# Stepwise mutation of a minibinder against a PTS system EIIA component

The target was N-acetylgalactosamine-specific PTS system EIIA component 2, from Enterobacterales.

Target sequence: MLSIILTGHGGFASGMEKAMKQILGEQSQFIAIDFPETSSTALLTSQLEEAIAQLDCEDGIVFLTDLLGGTPFRVASTLAMQNRAVK

Starting binder sequence: GKKKNKVYVVALTPKLKKLTKEEREALFLFVIDFASSEEDEIPKSSDEVKEILEKVLKEKGYSPEIISKVLSSFSNIEIEFLDDNEMIIFRILN

The predicted pose of the binder on its target:
Amino acid sequence: MLSIILTGHGGFASGMEKAMKQILGEQSQFIAIDFPETSSTALLTSQLEEAIAQLDCEDGIVFLTDLLGGTPFRVASTLAMQNRAVK
Amino acid sequence: GKKKNKVYVVALTPKLKKLTKEEREALFLFVIDFASSEEDEIPKSSDEVKEILEKVLKEKGYSPEIISKVLSSFSNIEIEFLDDNEMIIFRILN
């Protein structure tokens, strides 16, 4: 099963996570990381790197983002390209 | 195919409005189904994505009326494959 990482502007990820847990229950391969106005590209990158390390990502990763081309999307895409190189 | 290095990005449209509870649930069920799928089960068209959405909503026990409403909200689905990285972008519009 792919690991699932939710990220998006403001409270998008945490709001979607609450809905998911209410509907489906607890999921083991899942992390939500918000991108509020107080955050930055560097902070988000660090938080997503920690999430990738915390999850068992051997099968791969699905990023769910709120906007195509926004900062969460661009950071997720960059990390996807960096983490793709597994022997 | 590529082994354990597949990475997928699912992104919502810049026209994103507030999603209803049912629409958010449908997206989660789709993402979980997608994450559990074999490589040859990956949807390649808007119609295939809608078939998966319908399947997962039926399995959750939603009525046909609610399923129809959710599917009409996701009327425009764009799929982009990035050959070099095996990255798939689903752009889901309403």

All structures and changes in binding described here were computed by a model that judged predicted interfaces, and none was measured.

## Step 1: V31->Q

V31, on the binder's first helix, lay against target I4 and was replaced with glutamine. The variant scored below the starting design. The model could not place it reliably on the target, but a polar amide probably suited this aliphatic surface poorly. V31 was retained.

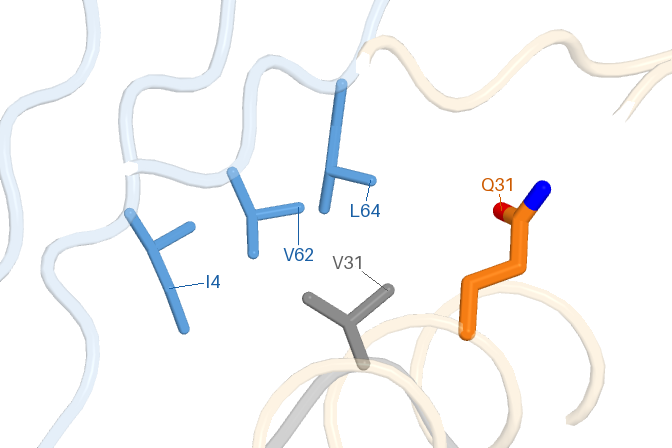
V31->Q near target I4, V62 and L64, with the old side chain in gray, the new one in orange and target residues in blue. Dashes in these pictures mark polar contacts in a single prediction; the text goes by what most predictions agree on, which may be fewer bonds.

## Step 2: Y8->K, V10->T and K60->Q

On the binder's first strand, Y8 contacted target L2 and V62, V10 contacted target L64, and both formed backbone hydrogen bonds to a target strand. K60, on the second helix, met target I23 and hydrogen-bonded to its backbone. With lysine, threonine and glutamine in their places, the design was less likely to bind, by the model, and was dropped. No dependable complex emerged. Added polarity along the paired strand may have been responsible, although the mutations were not separated.

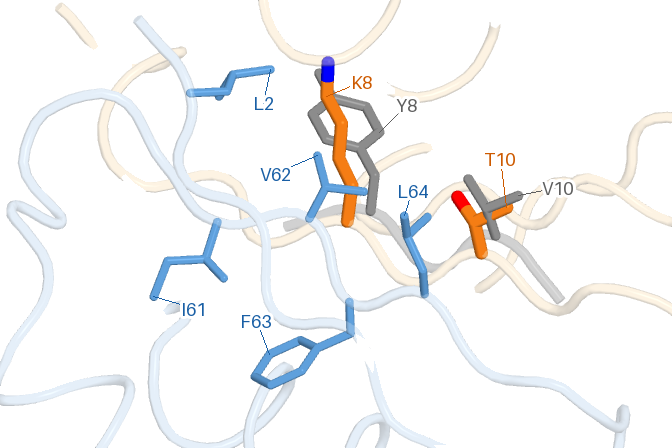
Y8->K and V10->T beside target L2 and I61 to L64.

## Step 3: Y8->V and I89->V

Valine replaced both Y8, whose ring covered target L2 and V62, and I89, which reached target F73 from the binder's third strand. The result scored level with the starting design and was not kept. V8 preserved the backbone bonds to target I61 and F63 without the ring's packing, and V89 only grazed target L68 and F73. New contacts of binder K6 with target L2 and binder E86 with target R84 may have offset these losses.

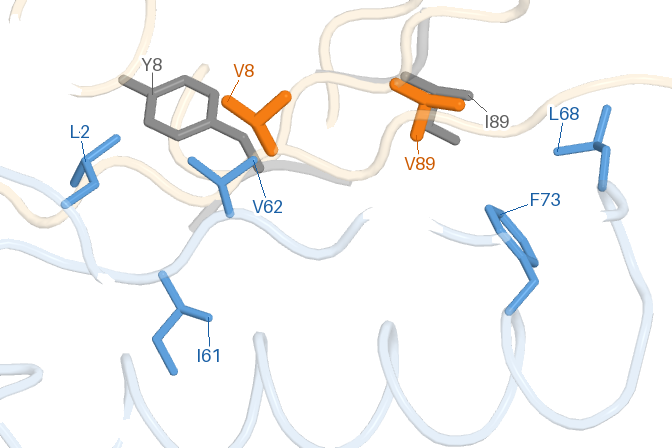
Y8->V and I89->V with target L2, I61, V62, L68 and F73.

## Step 4: L12->Q and R91->F

L12, on the first strand, touched target F12 and D66 and made backbone bonds to T65 and L68. It became glutamine, while R91, which rested on target L68 from the third strand, became phenylalanine. This pair scored below the starting design and was discarded. Its binding geometry was uncertain, so the cause could have been lost hydrophobicity near target F12, a rigid ring fitting badly near L68, or both.

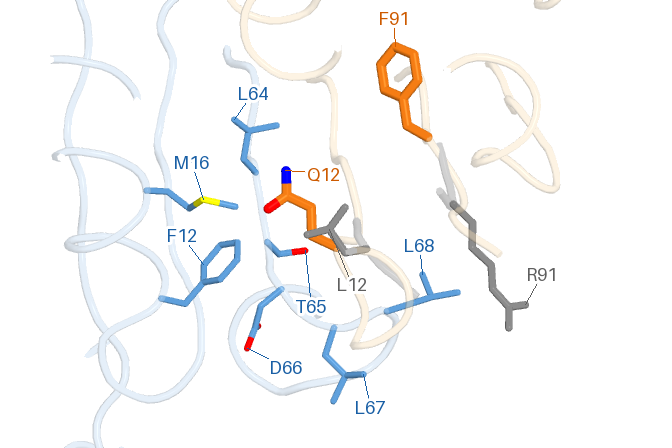
L12->Q and R91->F among target F12, M16 and L64 to L68.

## Step 5: V7->T, Y8->L and E86->T

On the first strand, V7 sat among target I61, F63 and A80, and Y8 against target L2 and V62; binder loop residue E86 scarcely reached target R84. Changing them to threonine, leucine and threonine made binding less likely, by the model, and the starting design stayed in place. No trustworthy pose was available to explain this. One possibility is that the hydroxyl of T7 was unwelcome in a nonpolar pocket, despite threonine's resemblance to valine in shape.

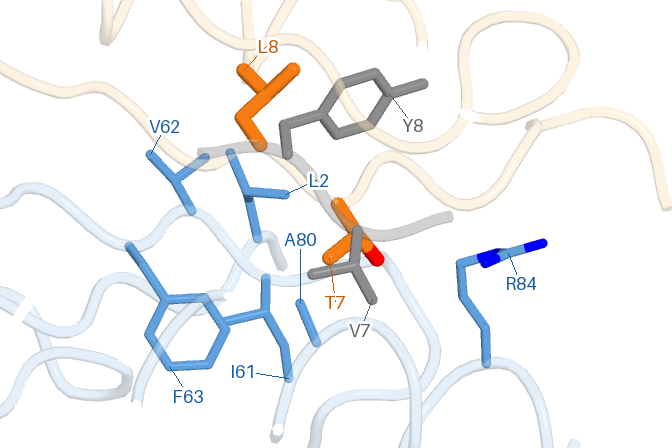
V7->T and Y8->L with target L2, I61, V62, F63, A80 and R84.

## Step 6: N5->R and I32->Y

N5, in the loop before the first strand, had no lasting target contact and became arginine. I32, on the first helix, lay on target L24 and became tyrosine. The variant scored far above the starting design and became the best design so far.

R5 lay along target C57, G60, N83 and R84, hydrogen-bonded to N83 and paired its backbone with R84. Y32 held on to target L24 and added M1. Elsewhere, binder V7 gained target R84 and binder L27 gained target M16 and L64, while binder L12 lost its backbone bond to target T65. Both longer side chains apparently extended the interface at its edges, and this step alone could not divide the credit.

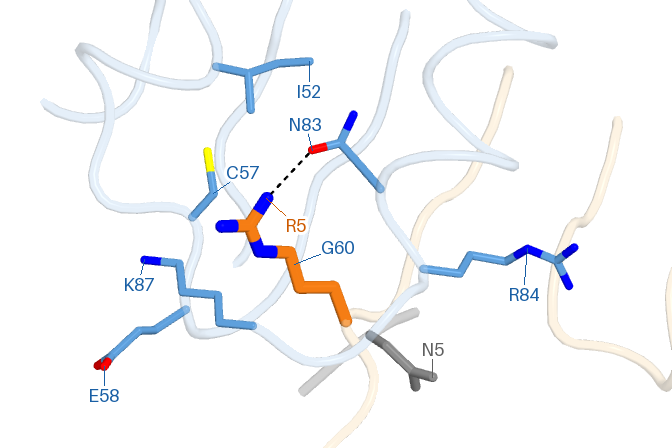
N5->R with target residues including C57, G60, N83 and R84.

## Step 7: K6->R

K6, on the first strand, met the target only through a backbone bond to I61. With arginine there, the design was more likely to bind, by the model, and the mutation was carried forward. R6 kept that bond and also leaned on target L2. Since the charge was unchanged, the gain plausibly came from arginine's longer reach and broad, flat end group.

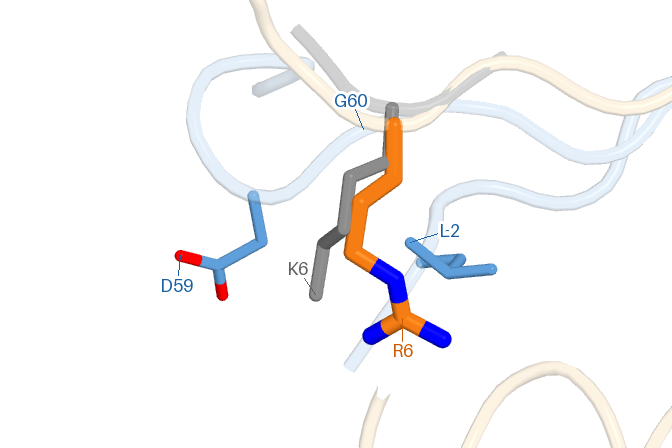
K6->R next to target L2, D59 and G60.

## Step 8: K3->A and R5->V

In the binder's N-terminal loop, K3 touched target V86 and paired with its backbone. R5 hydrogen-bonded to target C57, N83 and R84 and also touched G60 and V86. Substituting alanine and valine put the variant far below the best design so far, and it was rejected. A3 made a backbone bond to target K87 instead, while V5 lost the hydrogen bonds and merely brushed its surroundings. Together with step 6, this suggested that R5 anchored the loop, though neither step changed it alone.

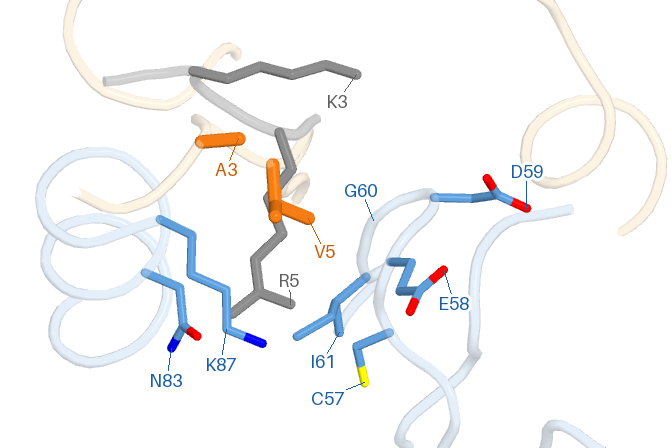
K3->A and R5->V near target C57 to I61, N83 and K87.

## Step 9: V7->S and A11->R

Two first-strand residues were mutated: V7, against target F63, A80 and R84, to serine, and A11, against target L68 and F73, to arginine. By the model, this design was far less likely to bind, and neither mutation was kept. It could not be positioned with confidence. Serine probably underfilled a largely nonpolar pocket, and arginine may have forced bulk and charge into a space that had held a methyl group.

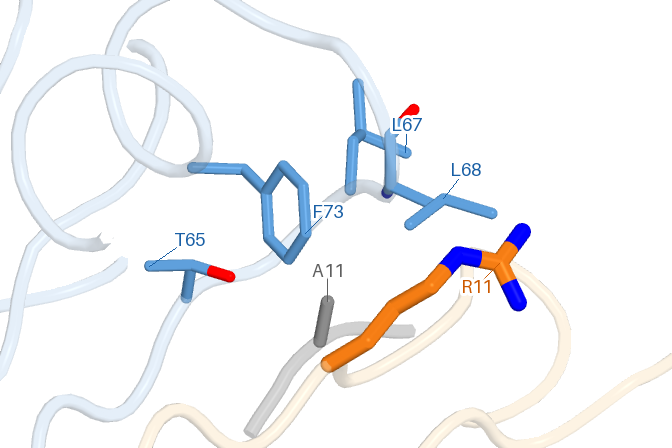
A11->R facing target T65, L67, L68 and F73.

## Step 10: L12->V, F28->M and F34->L

First-strand L12, which touched target F12 and D66, became valine. On the first helix, F28, against target M20, L24 and F30, became methionine, and F34, against target L2 and V62, became leucine. The combination scored above the best design so far and replaced it.

V12 made backbone bonds to target T65 and L67 in place of D66 and L68. M28 settled among target L6, M16 and M20, and L34 retained target V62. Binder M87 gained target A80 and M81, and binder K60 regained its bond to target I23, although some other contacts disappeared. Flexible methionine may have fitted this hydrophobic surface better than a ring, and valine favors strands, but the contributions were not resolved here.

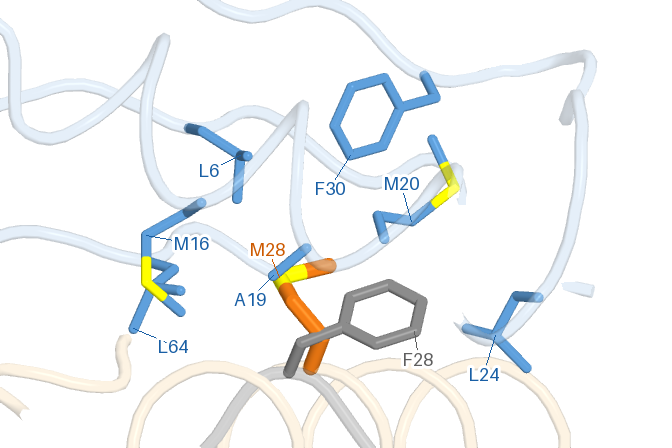
F28->M with target residues including L6, M16, M20, L24 and F30.

## Step 11: Y8->S

Y8, still against target L2 and V62, was changed on its own to serine. Binding became less likely, by the model, so tyrosine stayed. S8 maintained the backbone pairing and touched target V62 but no longer reached L2. Valine had been tolerated without that packing in step 3, in a different background, so serine's polarity and weaker preference for strands may have mattered alongside the missing ring.

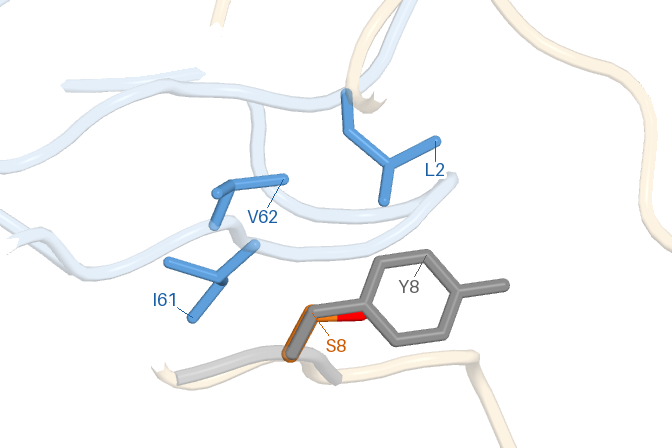
Y8->S beside target L2, I61 and V62.

## Step 12: L27->I and E86->S

L27, on the first helix, touched target M16 and became isoleucine. Binder loop residue E86, by now in a salt bridge with target R84, became serine. The variant scored above the best design so far, and both mutations were adopted. I27 spanned target M16 and L64, and S86 stayed against target R84 without the salt bridge; binder R5 lost its contact with target G60. The added hydrophobic packing may have been worth more than the ion pair, as salt bridges exposed to water often contribute little.

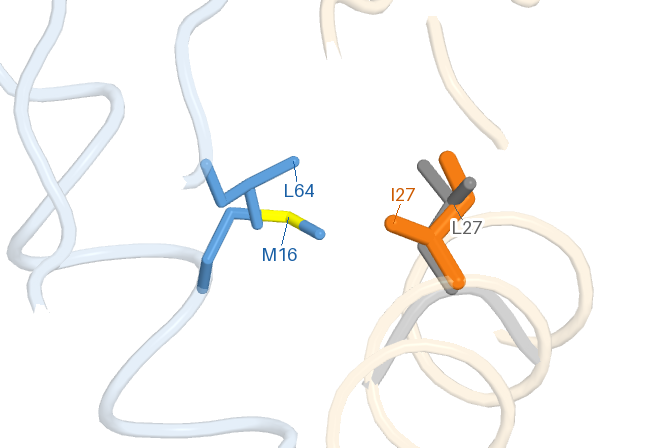
L27->I with target M16 and L64.

## Step 13: P14->S, Y62->L and I89->T

In the binder's loops, P14 had no persistent target contact and Y62 only skimmed target I23, while third-strand I89 lay on target F73. With serine, leucine and threonine at these positions, the design was about as likely to bind, by the model, and was not adopted. T89 still met target F73, S14 grazed target L67, and L62 made no lasting contact. Gains at binder V10 and V12 may have balanced losses at binder M28, L29 and K60.

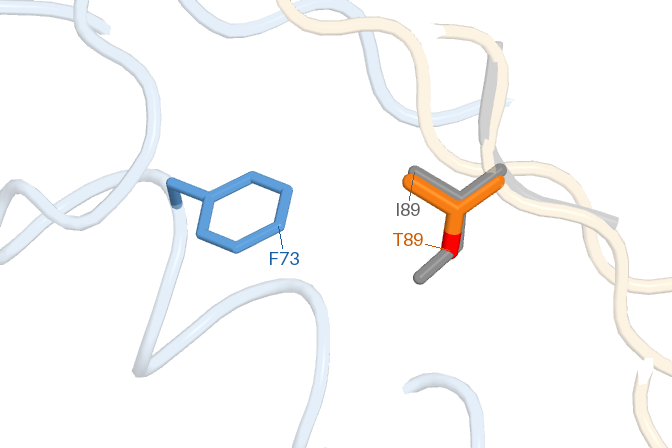
I89->T next to target F73.

## Step 14: R6->K, M28->F and S86->E

Three binder residues reverted to their starting identities. R6 had touched target L2, M28 target L6, M16 and M20, and S86 target R84. The reverted design scored below the best design so far and was set aside. K6 lost target L2, F28 returned to target M20, L24 and F30, and E86 hardly reached target R84, forming no salt bridge. The result agreed with the benefit of R6 isolated in step 7, but did not establish separate benefits for M28 or S86.

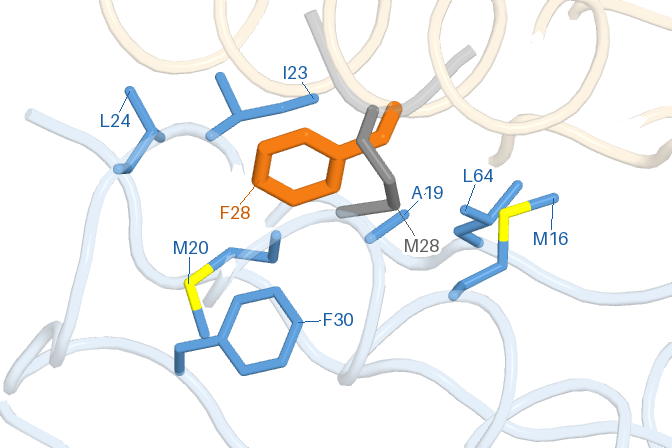
M28->F with target residues including M16, M20, L24 and F30.

## Step 15: F74->M

F74, in a binder loop without stable target contact, became methionine. The variant scored about the same as the best design so far and was not retained. M74 also stayed off the target, which probably explains the outcome, and contacts elsewhere shifted in both directions.

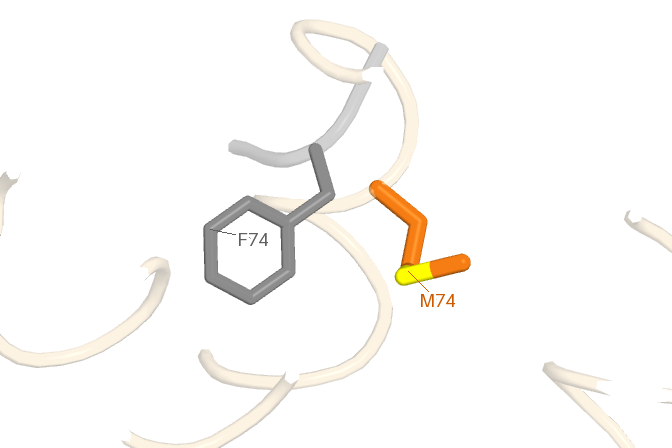
F74->M, with the earlier binder laid onto the new pose and no target residue near enough to draw.

## Step 16: T13->I, P14->V and R24->F

First-strand T13 lightly touched target L67 and L68, the adjacent loop residue P14 had no regular partner, and R24 lay on target M16 from the first helix. They became isoleucine, valine and phenylalanine. The model judged this design far less likely to bind, and it was discarded.

Yet I13 packed against target L68, V14 grazed target D66, and F24 spread over target F12, G15, M16 and A19. Only the contact of binder M28 with target L6 was lost, so the contacts did not explain so large a drop. Removing proline's backbone constraint or arginine's charge may have contributed, although P14 had been replaced without evident cost in step 13.

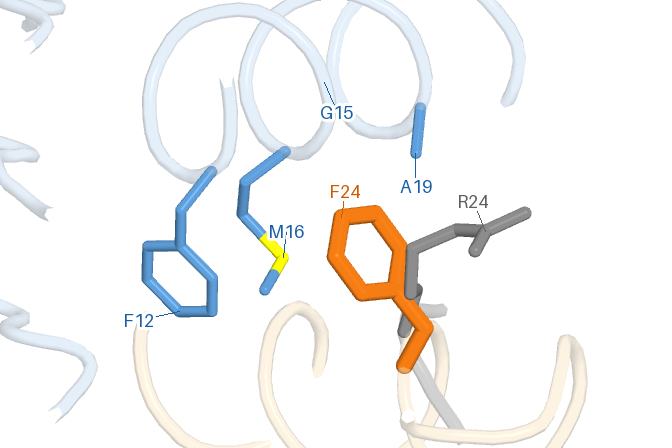
R24->F against target F12, G15, M16 and A19.

## Step 17: I66->K and F81->V

I66, on the binder's third helix, and F81, on its second strand, had no consistent target contacts. Replacing them with lysine and valine left the predicted likelihood of binding essentially unchanged, and neither mutation was kept. Both new residues remained outside the interface, and an added contact between binder R5 and target N83 brought no clear benefit.

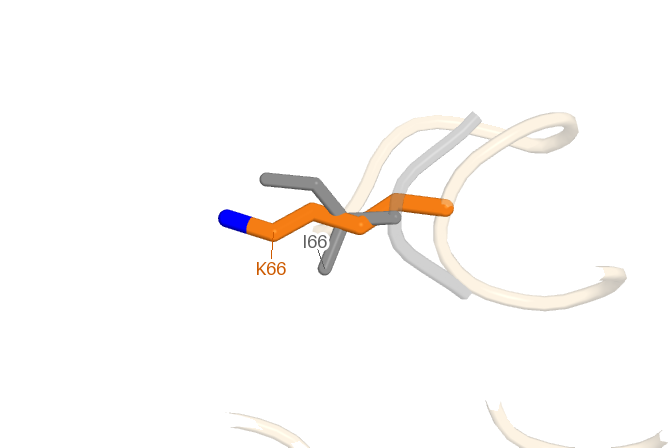
I66->K, with no target residue within drawing distance.

## Step 18: I52->V

I52, on the binder's second helix and without a regular target partner, was shortened to valine. This variant scored on a par with the best design so far, which was retained. V52 did not engage the target either, so the missing methyl group presumably mattered little, though binder R5 regained target G60.

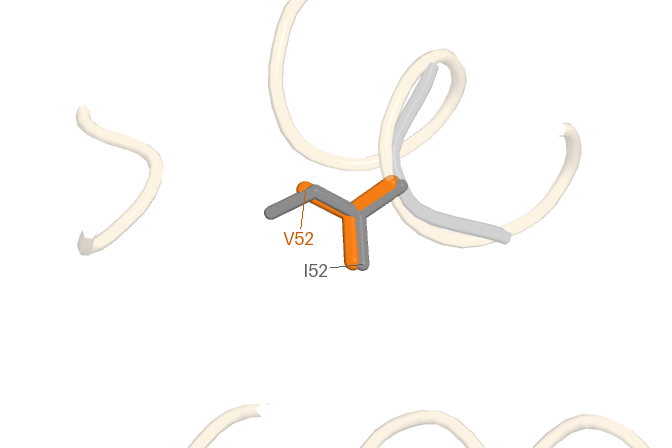
I52->V, with no target residue close enough to show.

## Step 19: K2->S

K2, in the binder's N-terminal loop, had no sustained target contact and became serine. By the model, the variant was about as likely to bind as before, and it was not taken forward. S2 only brushed target A85 and V86, apparently too lightly to matter.

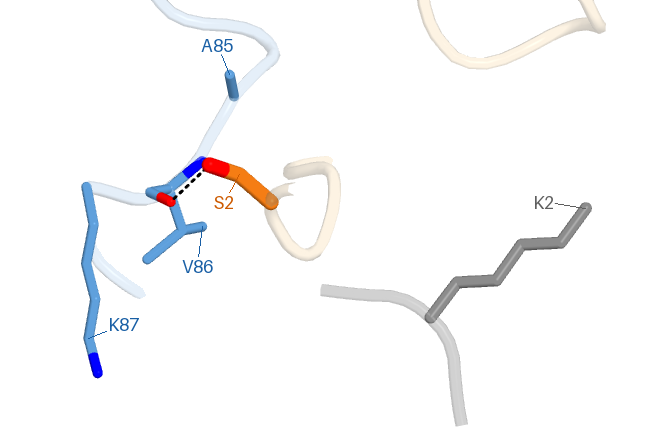
K2->S near target A85, V86 and K87, with the earlier binder laid onto the new pose.

## Final design and what the predictions favored

The best design overall came from step 12 and carried N5->R, K6->R, L12->V, L27->I, F28->M, I32->Y, F34->L and E86->S. It scored far above the starting design, and its interface was predicted with confidence.

Final binder sequence: GKKKRRVYVVAVTPKLKKLTKEEREAIMLFVYDLASSEEDEIPKSSDEVKEILEKVLKEKGYSPEIISKVLSSFSNIEIEFLDDNSMIIFRILN

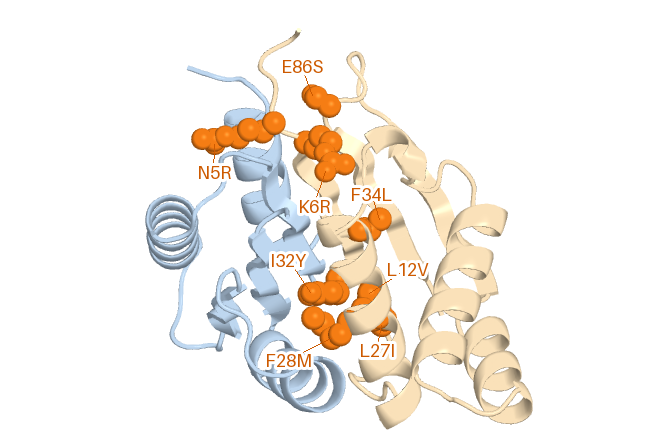
The whole final complex, with the target in pale blue, the binder in pale orange and side chains that differ from the start as orange spheres.

The predictions favored a binder strand, residues 6 to 12, paired through its backbone with target I61 to T65. Compact nonpolar side chains at binder positions 7, 9 and 11 faced target F63, F73 and A80, while Y8 and V10 covered target L2, V62 and L64 on the other side. Arginine was preferred to lysine at position 6, where it reached target L2. It also appeared valuable at position 5, where it hydrogen-bonded to target C57 and N83.

On the binder's first helix, the favored design presented a broad hydrophobic face: I27 and flexible M28 at target M16, V31 at target I4, the larger Y32 across target M1 and L24, and L34 at target V62. Binder M87 and I89 added packing on target M81 and F73. Most of the adopted mutations arrived in groups, so their individual merits remained inferences.

The predictions disfavored glutamine at binder position 31, serine at position 8, and combinations that put polar or charged residues at positions 7 to 12 or shortened R5. Mutations away from the interface made little difference. Neither a salt bridge to target R84 nor extra aromatic contact from binder position 24 was enough to mark a design as more likely to bind, by the model.